Designing a minibinder against a Polymorphobacter DUF2141 protein

The starting design is a helical minibinder of 74 residues that lays its first helix across the loops of a DUF2141 domain-containing protein from Polymorphobacter.

Target sequence: MMKLLGGAATAAALVFGAATPSAAQTQVLGTDVAACAPGAAGPAALVRVSGLKDREGRLRLQYYSDDPKTFLASGAFIRRQEVPMTPYGDMVLCITVPAPGAYAFVVLHDRDEDGKLSIWSDGVGFSNNIKLALAKPKLAPILYTVGPGVTPIHIIMNYRRGLSVRPLAQ

Starting design: QHNPPVDAALFFIVMAKIVRMPGPFDYDSQAAAMAAELPEEDREEFYRLARRGREAMDDNEALDELLDELNRRR

Predicted structure:
């Protein structure tokens, strides 16, 4: 296939070829996507969320500092993002942190379309995939070190089953 | 030993803290949904405990004390 055009028009045509190769990659979502691009300096977390029960509602990603006084306190998250659920597959979100260090990441799957959070239907996941019990989650096991660059994190969602909250595969 | 209204209240309060229910209205409606799954004789105690959870929700020290109490009663 020879060039369709030779001049400046092929600059647009040359970029056409780049449009489809990135479709083989899982789309990175959120307002901070550029911070996780290849070669990005960070500091940022690239969070892959798996074990999603369905595709209803929205996914919320937020994180807390390593201060136990503010963990899960109202309004005490450092940064929060929400995205609509994608039709299938794992979801990958990029979120910046203010400095390298330890942070507690929390993902919520808000499955109700009326925008209200619900203990019946919502999913939850924490960094380090701690096992959830009938106790307030402890900060120390959740803390995840984010380096100066882009740090990958894998979070597996948990959903209600009776009086427990666990991954679907368990 | 097993104590169903205490187990349910403990689950409800922990989950409400994690999902950060925004206000008394949403909390009370979700408490009612949880209570509907309990035998009628357990609902009054569940509601009492859930109300204590709502009052403590924004005070981590008070919430930790409540959760410790409920875990001792299980």
């Amino acid at each position: 296939m020879m060039k369709l055009l030779g001049g400046a028009a092929t600059a647009a045509a040359l970029v056409f070829g780049a449009a489809t190769p990135s479709a083989a990659q899982t789309q990175v979502l959120g307002t901070d996507v550029a911070a996780c691009a290849p070669g990005a300096a960070g500091p940022a977390a690239l969070v892959r969320v798996s074990g999603l029960k369905d595709r209803e509602g929205r996914l919320r990603l937020q994180y807390y500092s390593d201060d136990p006084k503010t963990f899960l306190a109202s309004g005490a998250f450092i940064r929060r993002q929400e995205v609509p659920m994608t039709p299938y597959g794992d979801m990958v979100l990029c979120i910046t942190v203010p400095a390298p260090g330890a942070y507690a990441f929390v993902v919520l799957h808000d499955r109700d379309e009326d925008g209200k959070l619900s203990i019946w239907s919502d999913g939850v996941g924490f960094s380090n995939n701690i096992k959830l019990a009938l106790a307030k989650p402890k900060l120390a096991p959740i803390l995840y070190t984010v380096g100066p660059g882009v740090t990958p994190i894998h979070i597996i969602m948990n959903y209600r089953r009776g009086l427990s909250v666990r991954p679907l595969a368990q | 030993q097993h104590n169903p209204p205490v187990d349910a209240a403990l689950f409800f309060i922990v989950m409400a803290k994690i999902v950060r229910m925004p206000g008394p209205f949403d909390y009370d409606s979700q408490a009612a949904a949880m209570a509907a799954e309990l035998p009628e004789e357990d609902r009054e105690e569940f509601y009492r405990l859930a109300r204590r959870g709502r009052e403590a929700m924004d005070d981590n020290e008070a919430l930790d004390e409540l959760l410790d109490e409920l875990n001792r009663r299980r």

Along helix 1, the binder's Phe11 sits among target Leu134, Arg160, Leu163 and Val165, while its Phe12, Met15, Val19 and Met21 gather around target Ile119. Helix 2 covers target Trp120 and pairs its Glu37 with target Arg160, and helix 4 reaches target Leu134 and Lys136. All structures and outcomes here are computed, so experiments might tell a different story.

Each step modifies the parent, meaning the best binder so far. If phenylalanine goes in place of Pro22 and glutamine in place of Asn71, the binder is predicted to bind better. The proline has no steady partner, whereas Phe22, in a shifted pose, lies against target Gln62, Val106, Val107 and Leu108, with its backbone hydrogen-bonded to Arg60 and Arg80. Gln71 simply keeps the bond to the target's Leu134 backbone. The new foothold on the strands is the likelier cause, though the substitutions are not separated. Both are carried forward.

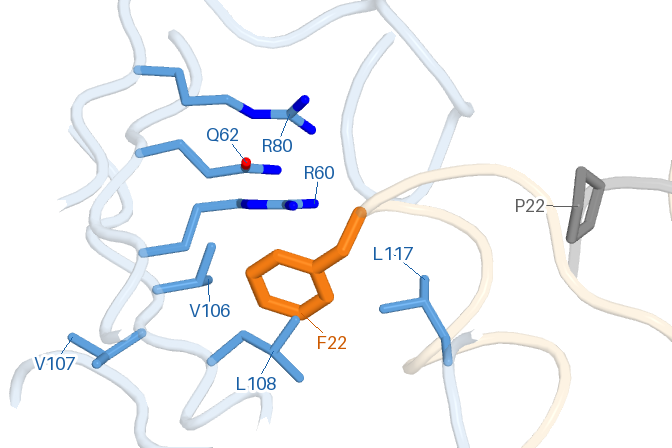
Phenylalanine (orange) in place of Pro22 (gray, old binder laid onto the new pose), with target residues including Gln62, Val106 and Leu108 in blue. Each close-up shows one of several predicted models, with close polar atoms joined by dashes; a bond that most other predictions lack is treated as absent in the text.

Carrying histidine in place of Phe11, phenylalanine in place of Met15 and aspartate in place of Glu37, the binder is expected to bind worse than the parent. His11 bonds to the target's Leu163 backbone but loses Arg160 and Val165, and Phe15 trades target Ile119 for Leu132. The shorter Asp37 gives up the salt bridge to target Arg160. Any of these could contribute.

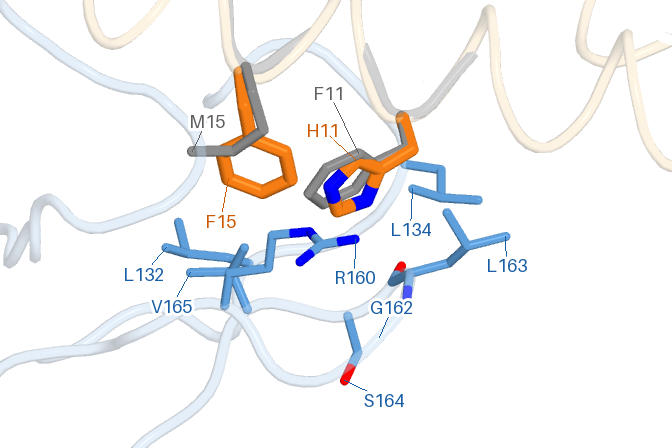
Histidine in place of Phe11 and phenylalanine in place of Met15, with target Leu132, Leu163 and Val165.

Relative to the parent, a design with aspartate in place of Lys17 is predicted to bind far worse. The lysine leans on target Leu72, while aspartate only grazes Lys136, and the binder's backbone bonds to target Ser74, Gln62 and Tyr64 disappear. A short carboxylate probably cannot replace the long aliphatic stem beside a leucine.

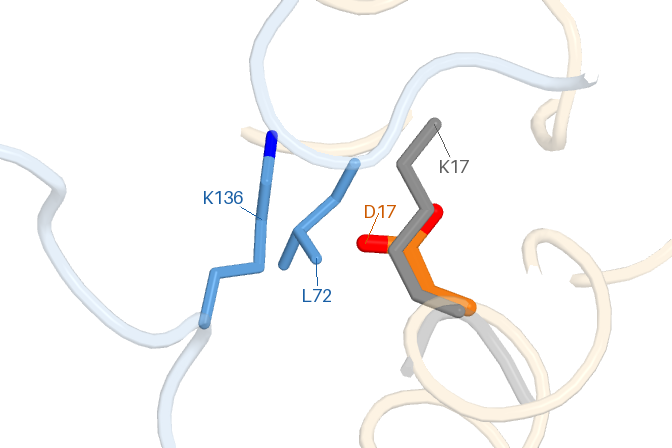
Aspartate in place of Lys17, with target Leu72 and Lys136.

When tryptophan is introduced in place of Val14 and leucine in place of Lys17, the modelled complex is much weaker. The valine touches only target Ala135; the indole also spreads over Leu132, Leu134 and Val165. Leu17 still meets target Leu72, but binder Arg20 loses its bond to target Ser74. The large ring may nudge the helix out of position, although losing the lysine could matter too.

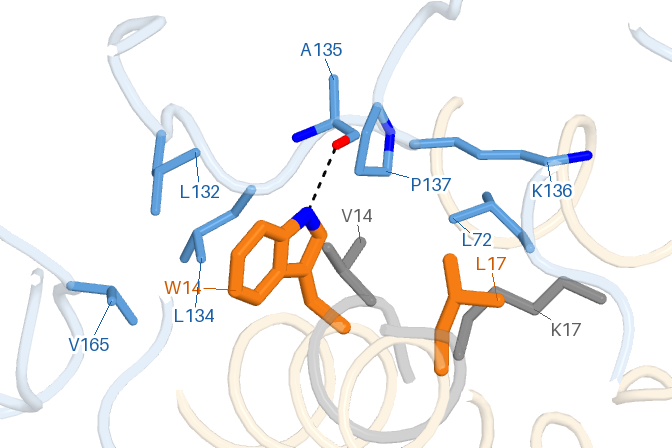
Tryptophan in place of Val14 and leucine in place of Lys17, with target Leu72, Leu134 and Ala135.

If we put arginine in place of Ala8, leucine in place of Phe11 and tryptophan in place of Phe22, predicted binding worsens. Arg8 brings a positive charge close to target Arg160, and Leu11 retains only target Leu134 and Leu163. Trp22 stays on the strands but loses the backbone bond to target Arg80. Repulsion and crowding are both plausible.

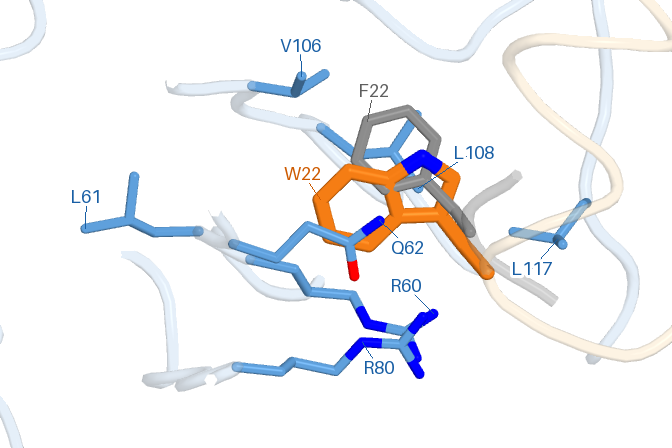
Tryptophan in place of Phe22, with target Arg60, Gln62 and Leu108.

With tyrosine in place of Phe11, glutamate in place of Ala16 and tryptophan in place of Leu67, the binder is computed to bind far worse than the parent. Tyr11 adds a bond to the backbone of target Ile119, a residue that Glu16, like the alanine, hardly reaches. Trp67 keeps target Lys136 and adds Ala135. These contacts do not explain so large a loss.

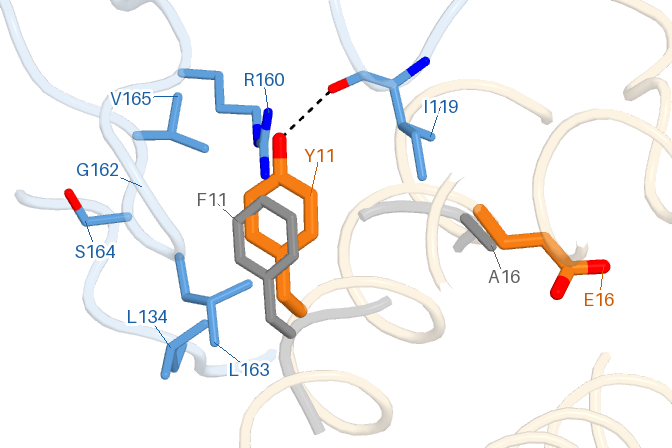
Tyrosine in place of Phe11 and glutamate in place of Ala16, with target Ile119, Leu134 and Arg160.

Compared with the parent, leucine in place of Phe11 alone gives about the same predicted binding. Leucine holds target Leu134, Arg160 and Leu163 while releasing Ser164 and Val165, so a nonaromatic hydrophobic side chain seems sufficient. This points to Arg8 or Trp22 as the trouble in the earlier combination. The parent keeps Phe11.

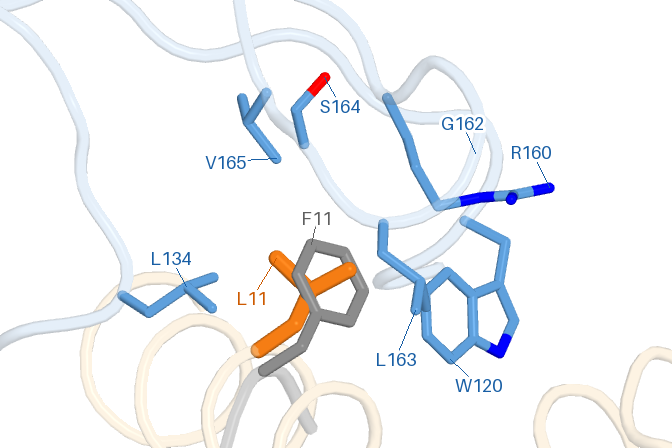
Leucine in place of Phe11, with target Leu134, Arg160 and Leu163.

When arginine goes in place of Gln71, the modelled complex is about as tight, and the glutamine stays. Asparagine, glutamine and arginine all bond to the target's Leu134 backbone, which suggests that hydrogen bonding here tolerates differences in length and charge.

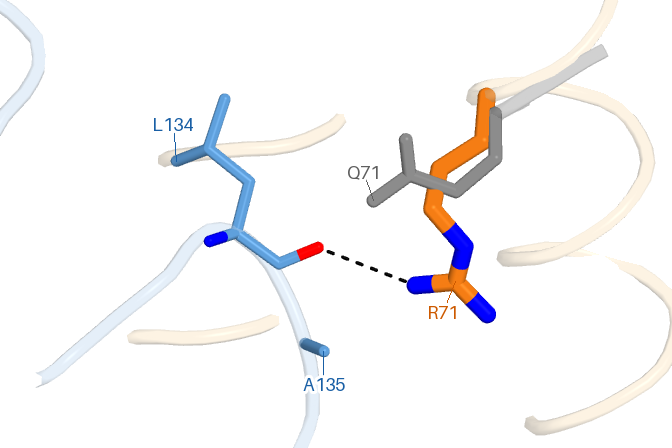
Arginine in place of Gln71, with target Leu134 and Ala135.

If tyrosine goes in place of Val14 and leucine in place of Glu37, the binder is expected to bind far worse. Tyr14 extends beyond target Ala135 to Leu134 and Pro137, and binder Ile18 loses its own contact with that proline. Leu37 stays against target Trp120 but cannot pair with Arg160. Bulk at 14 and a missing salt bridge have each accompanied a loss before, but neither is isolated.

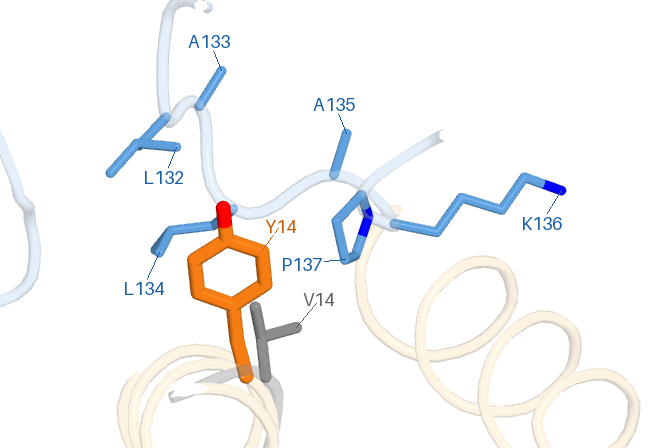
Tyrosine in place of Val14, with target Leu134, Ala135 and Pro137.

Carrying tryptophan in place of Phe22 and isoleucine in place of Ala33, the binder has lower predicted affinity than the parent. Ile33 rests on target Trp120 as the alanine does. Trp22 adds contact with target Arg60 and Val124, yet the neighbouring binder backbone loses its bonds to target Ser74 and Tyr64. The earlier Trp22 design loses these too, so the indole may be oversized.

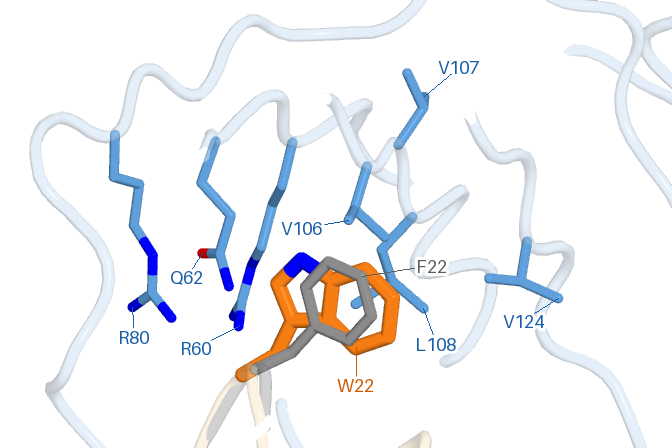
Tryptophan in place of Phe22, with target Arg60, Val106 and Val124.

Relative to the parent, phenylalanine in place of Val19 improves predicted binding. The valine touches target Leu117, whereas the ring reaches Ser118, Ile119, Asp122 and Val124, and binder Phe22 takes over the contact with Leu117. The larger hydrophobic side chain appears to fill room along this loop that valine leaves empty. This design becomes the parent.

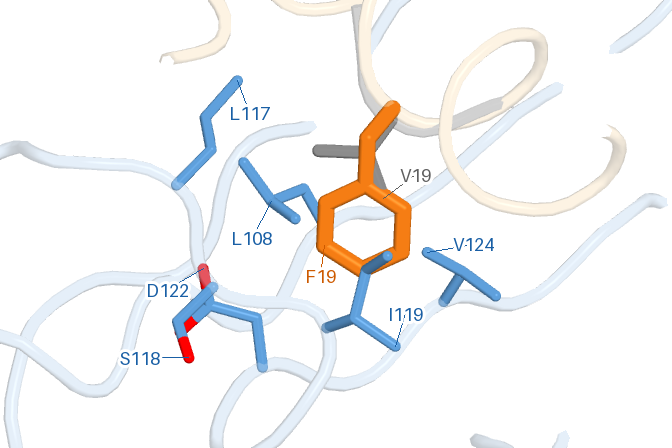
Phenylalanine in place of Val19, with target Ile119, Asp122 and Val124.

When phenylalanine is introduced in place of Gln30 and tyrosine in place of Arg74, computed binding is essentially unchanged. Phe30 exchanges the glutamine's bond to the target's Ile119 backbone for contact along Ser118 to Trp120 and a backbone bond to Trp120. Tyr74 settles on target Leu134, which the arginine only brushes. Gains and losses seem to cancel, and neither substitution is kept.

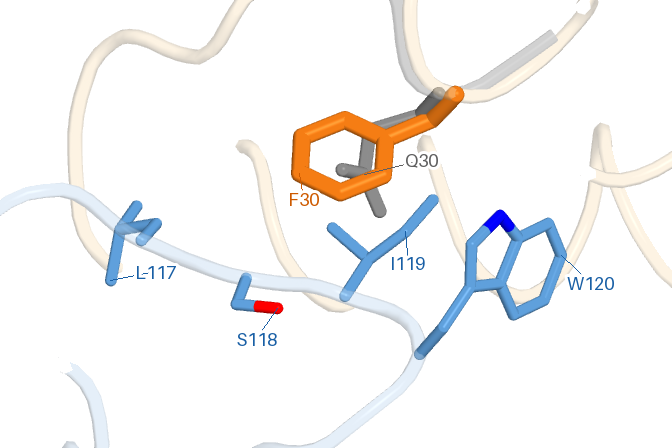
Phenylalanine in place of Gln30, with target Ser118, Ile119 and Trp120.

If we put lysine in place of Leu10, asparagine in place of Phe25 and tyrosine in place of Arg74, the binder is predicted to bind worse. Lys10 keeps target Leu134 but brings a charge to it, Asn25 loses the ring's contact with target Ile119, and Tyr74 finds no lasting partner. Poorer cover of those hydrophobic target residues is a reasonable explanation.

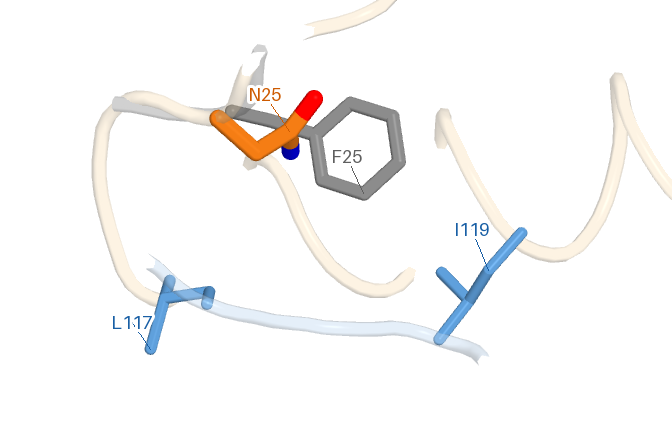
Asparagine in place of Phe25, with target Leu117 and Ile119.

With serine in place of Ala8, arginine in place of Met21 and histidine in place of Asn60, the binder is expected to bind worse than the parent. Position 8 remains peripheral, and His60 gains a bond to target Lys136. Met21 sits among target Tyr64, Leu72, Val106 and Phe126; arginine leaves the latter two and bonds to the backbone of Thr70 and Ala73. Vacating that hydrophobic patch is the likeliest cost.

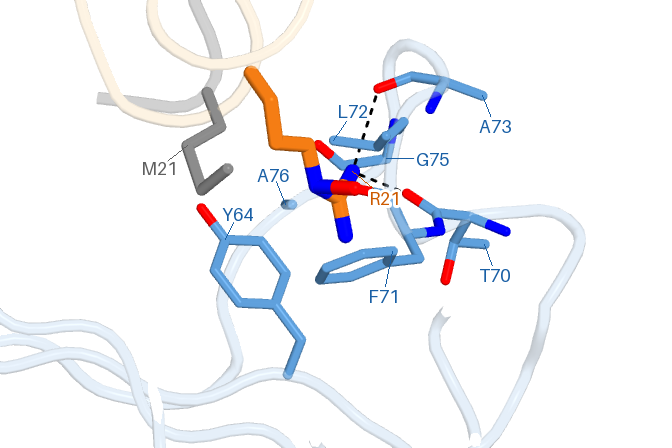
Arginine in place of Met21, with target Tyr64, Thr70 and Ala73.

Against the parent, glutamate in place of Phe22 gives far worse predicted binding. The residue leaves target Val106, Val107 and Leu108 for Gly75, Phe77 and Arg80, and its backbone bonds to Arg60 and Arg80 are lost. The carboxylate presumably avoids the nonpolar surface and drags the main chain with it.

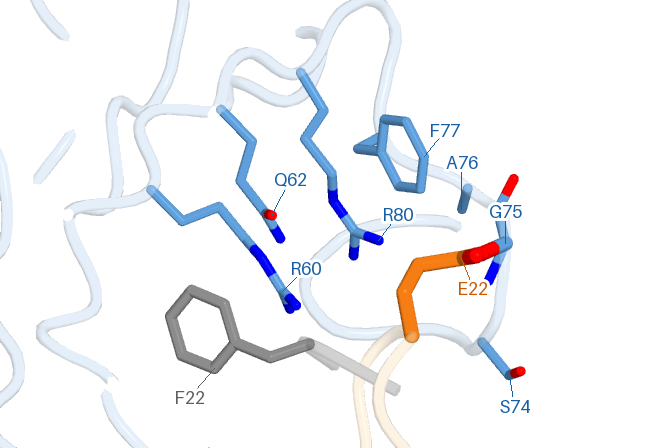
Glutamate in place of Phe22, with target Gly75, Phe77 and Arg80.

When asparagine goes in place of Gln1, tyrosine in place of Met15 and arginine in place of Ala33, the modelled complex is tighter. Position 1 has no stable contact either way. Tyr15 keeps the methionine's contacts with target Ile119 and Val165 and adds a bond to the Ala133 backbone. Arg33 stays on target Trp120 and bonds to Ser118. Either may help by adding a hydrogen bond without sacrificing packing. All three substitutions pass into the parent.

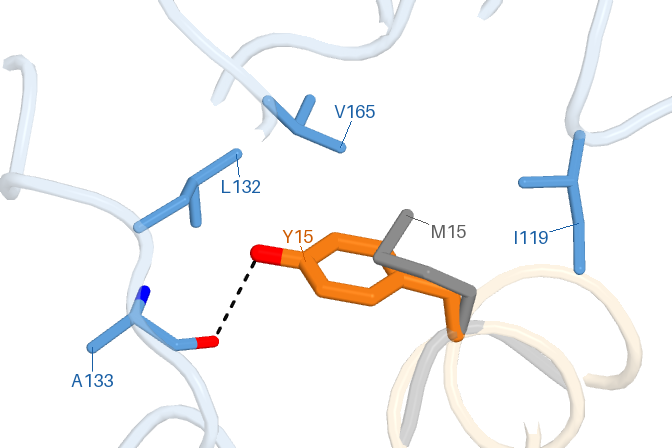
Tyrosine in place of Met15, with target Ile119, Ala133 and Val165.

If lysine goes in place of Tyr15 and glutamine in place of Glu37, predicted binding falls sharply. Lys15 retains target Ile119 but loses Val165 and the Ala133 bond. Gln37 still touches target Trp120, without the hydrogen bond to it or the salt bridge to Arg160. Both adding charge at a hydrophobic site and removing it from an ion pair could hurt.

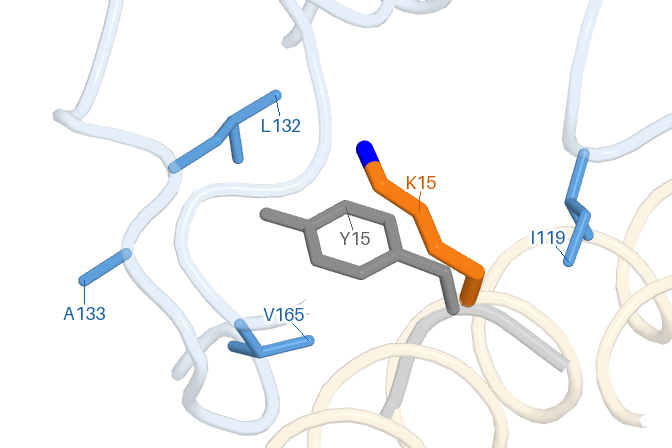
Lysine in place of Tyr15, with target Ile119, Ala133 and Val165.

Carrying glycine in place of Phe22 and tryptophan in place of Pro24, the binder is computed to bind much like the parent. Glycine loses the ring's contacts but preserves the backbone bonds to target Arg60 and Arg80. Trp24 lies on target Lys116 and forms a main-chain bond with Leu117, which the proline only skims. Either the tryptophan compensates, or the backbone at 22 matters more than the ring. The parent is retained.

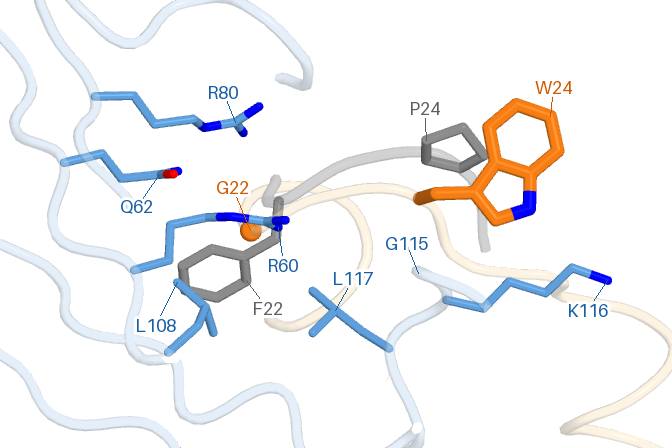
Glycine in place of Phe22 and tryptophan in place of Pro24, with target Arg60, Arg80, Lys116 and Leu117.

The best design overall carries Asn1, Tyr15, Phe19, Phe22, Arg33 and Gln71. It is predicted to bind far better than the start, with a confidently modelled interface.

Final design: NHNPPVDAALFFIVYAKIFRMFGPFDYDSQAARMAAELPEEDREEFYRLARRGREAMDDNEALDELLDELQRRR

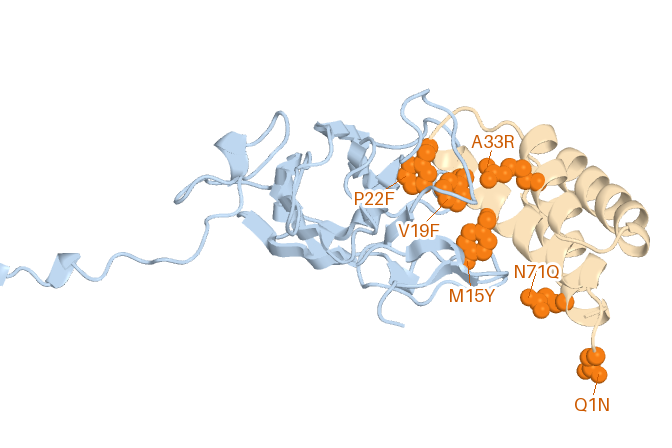
The whole final complex, with the target pale blue, the binder pale orange and side chains that differ from the start as orange spheres.

For this target, the predictions favor a hydrophobic face on binder helix 1, with phenylalanine or leucine at 11, phenylalanine at 19 and, on evidence from combined substitutions, valine at 14, tyrosine at 15 and methionine at 21. They also favor a backbone at 20 to 22 that bonds to target Ser74, Gln62, Tyr64, Arg60 and Arg80. Phenylalanine suits position 22, though glycine is tolerated alongside Trp24. Around this core, the preferred binder has Lys17 against target Leu72, Arg33 and Glu37 against target Trp120 with the glutamate paired to Arg160, and a hydrogen-bond donor at 71.

The clearest things to avoid are aspartate at 17 and glutamate at 22. Large aromatics at 14, tryptophan at 22, positive charge at 15 or 21 and replacement of Glu37 also accompany weaker predicted binding, although each appears only with other substitutions.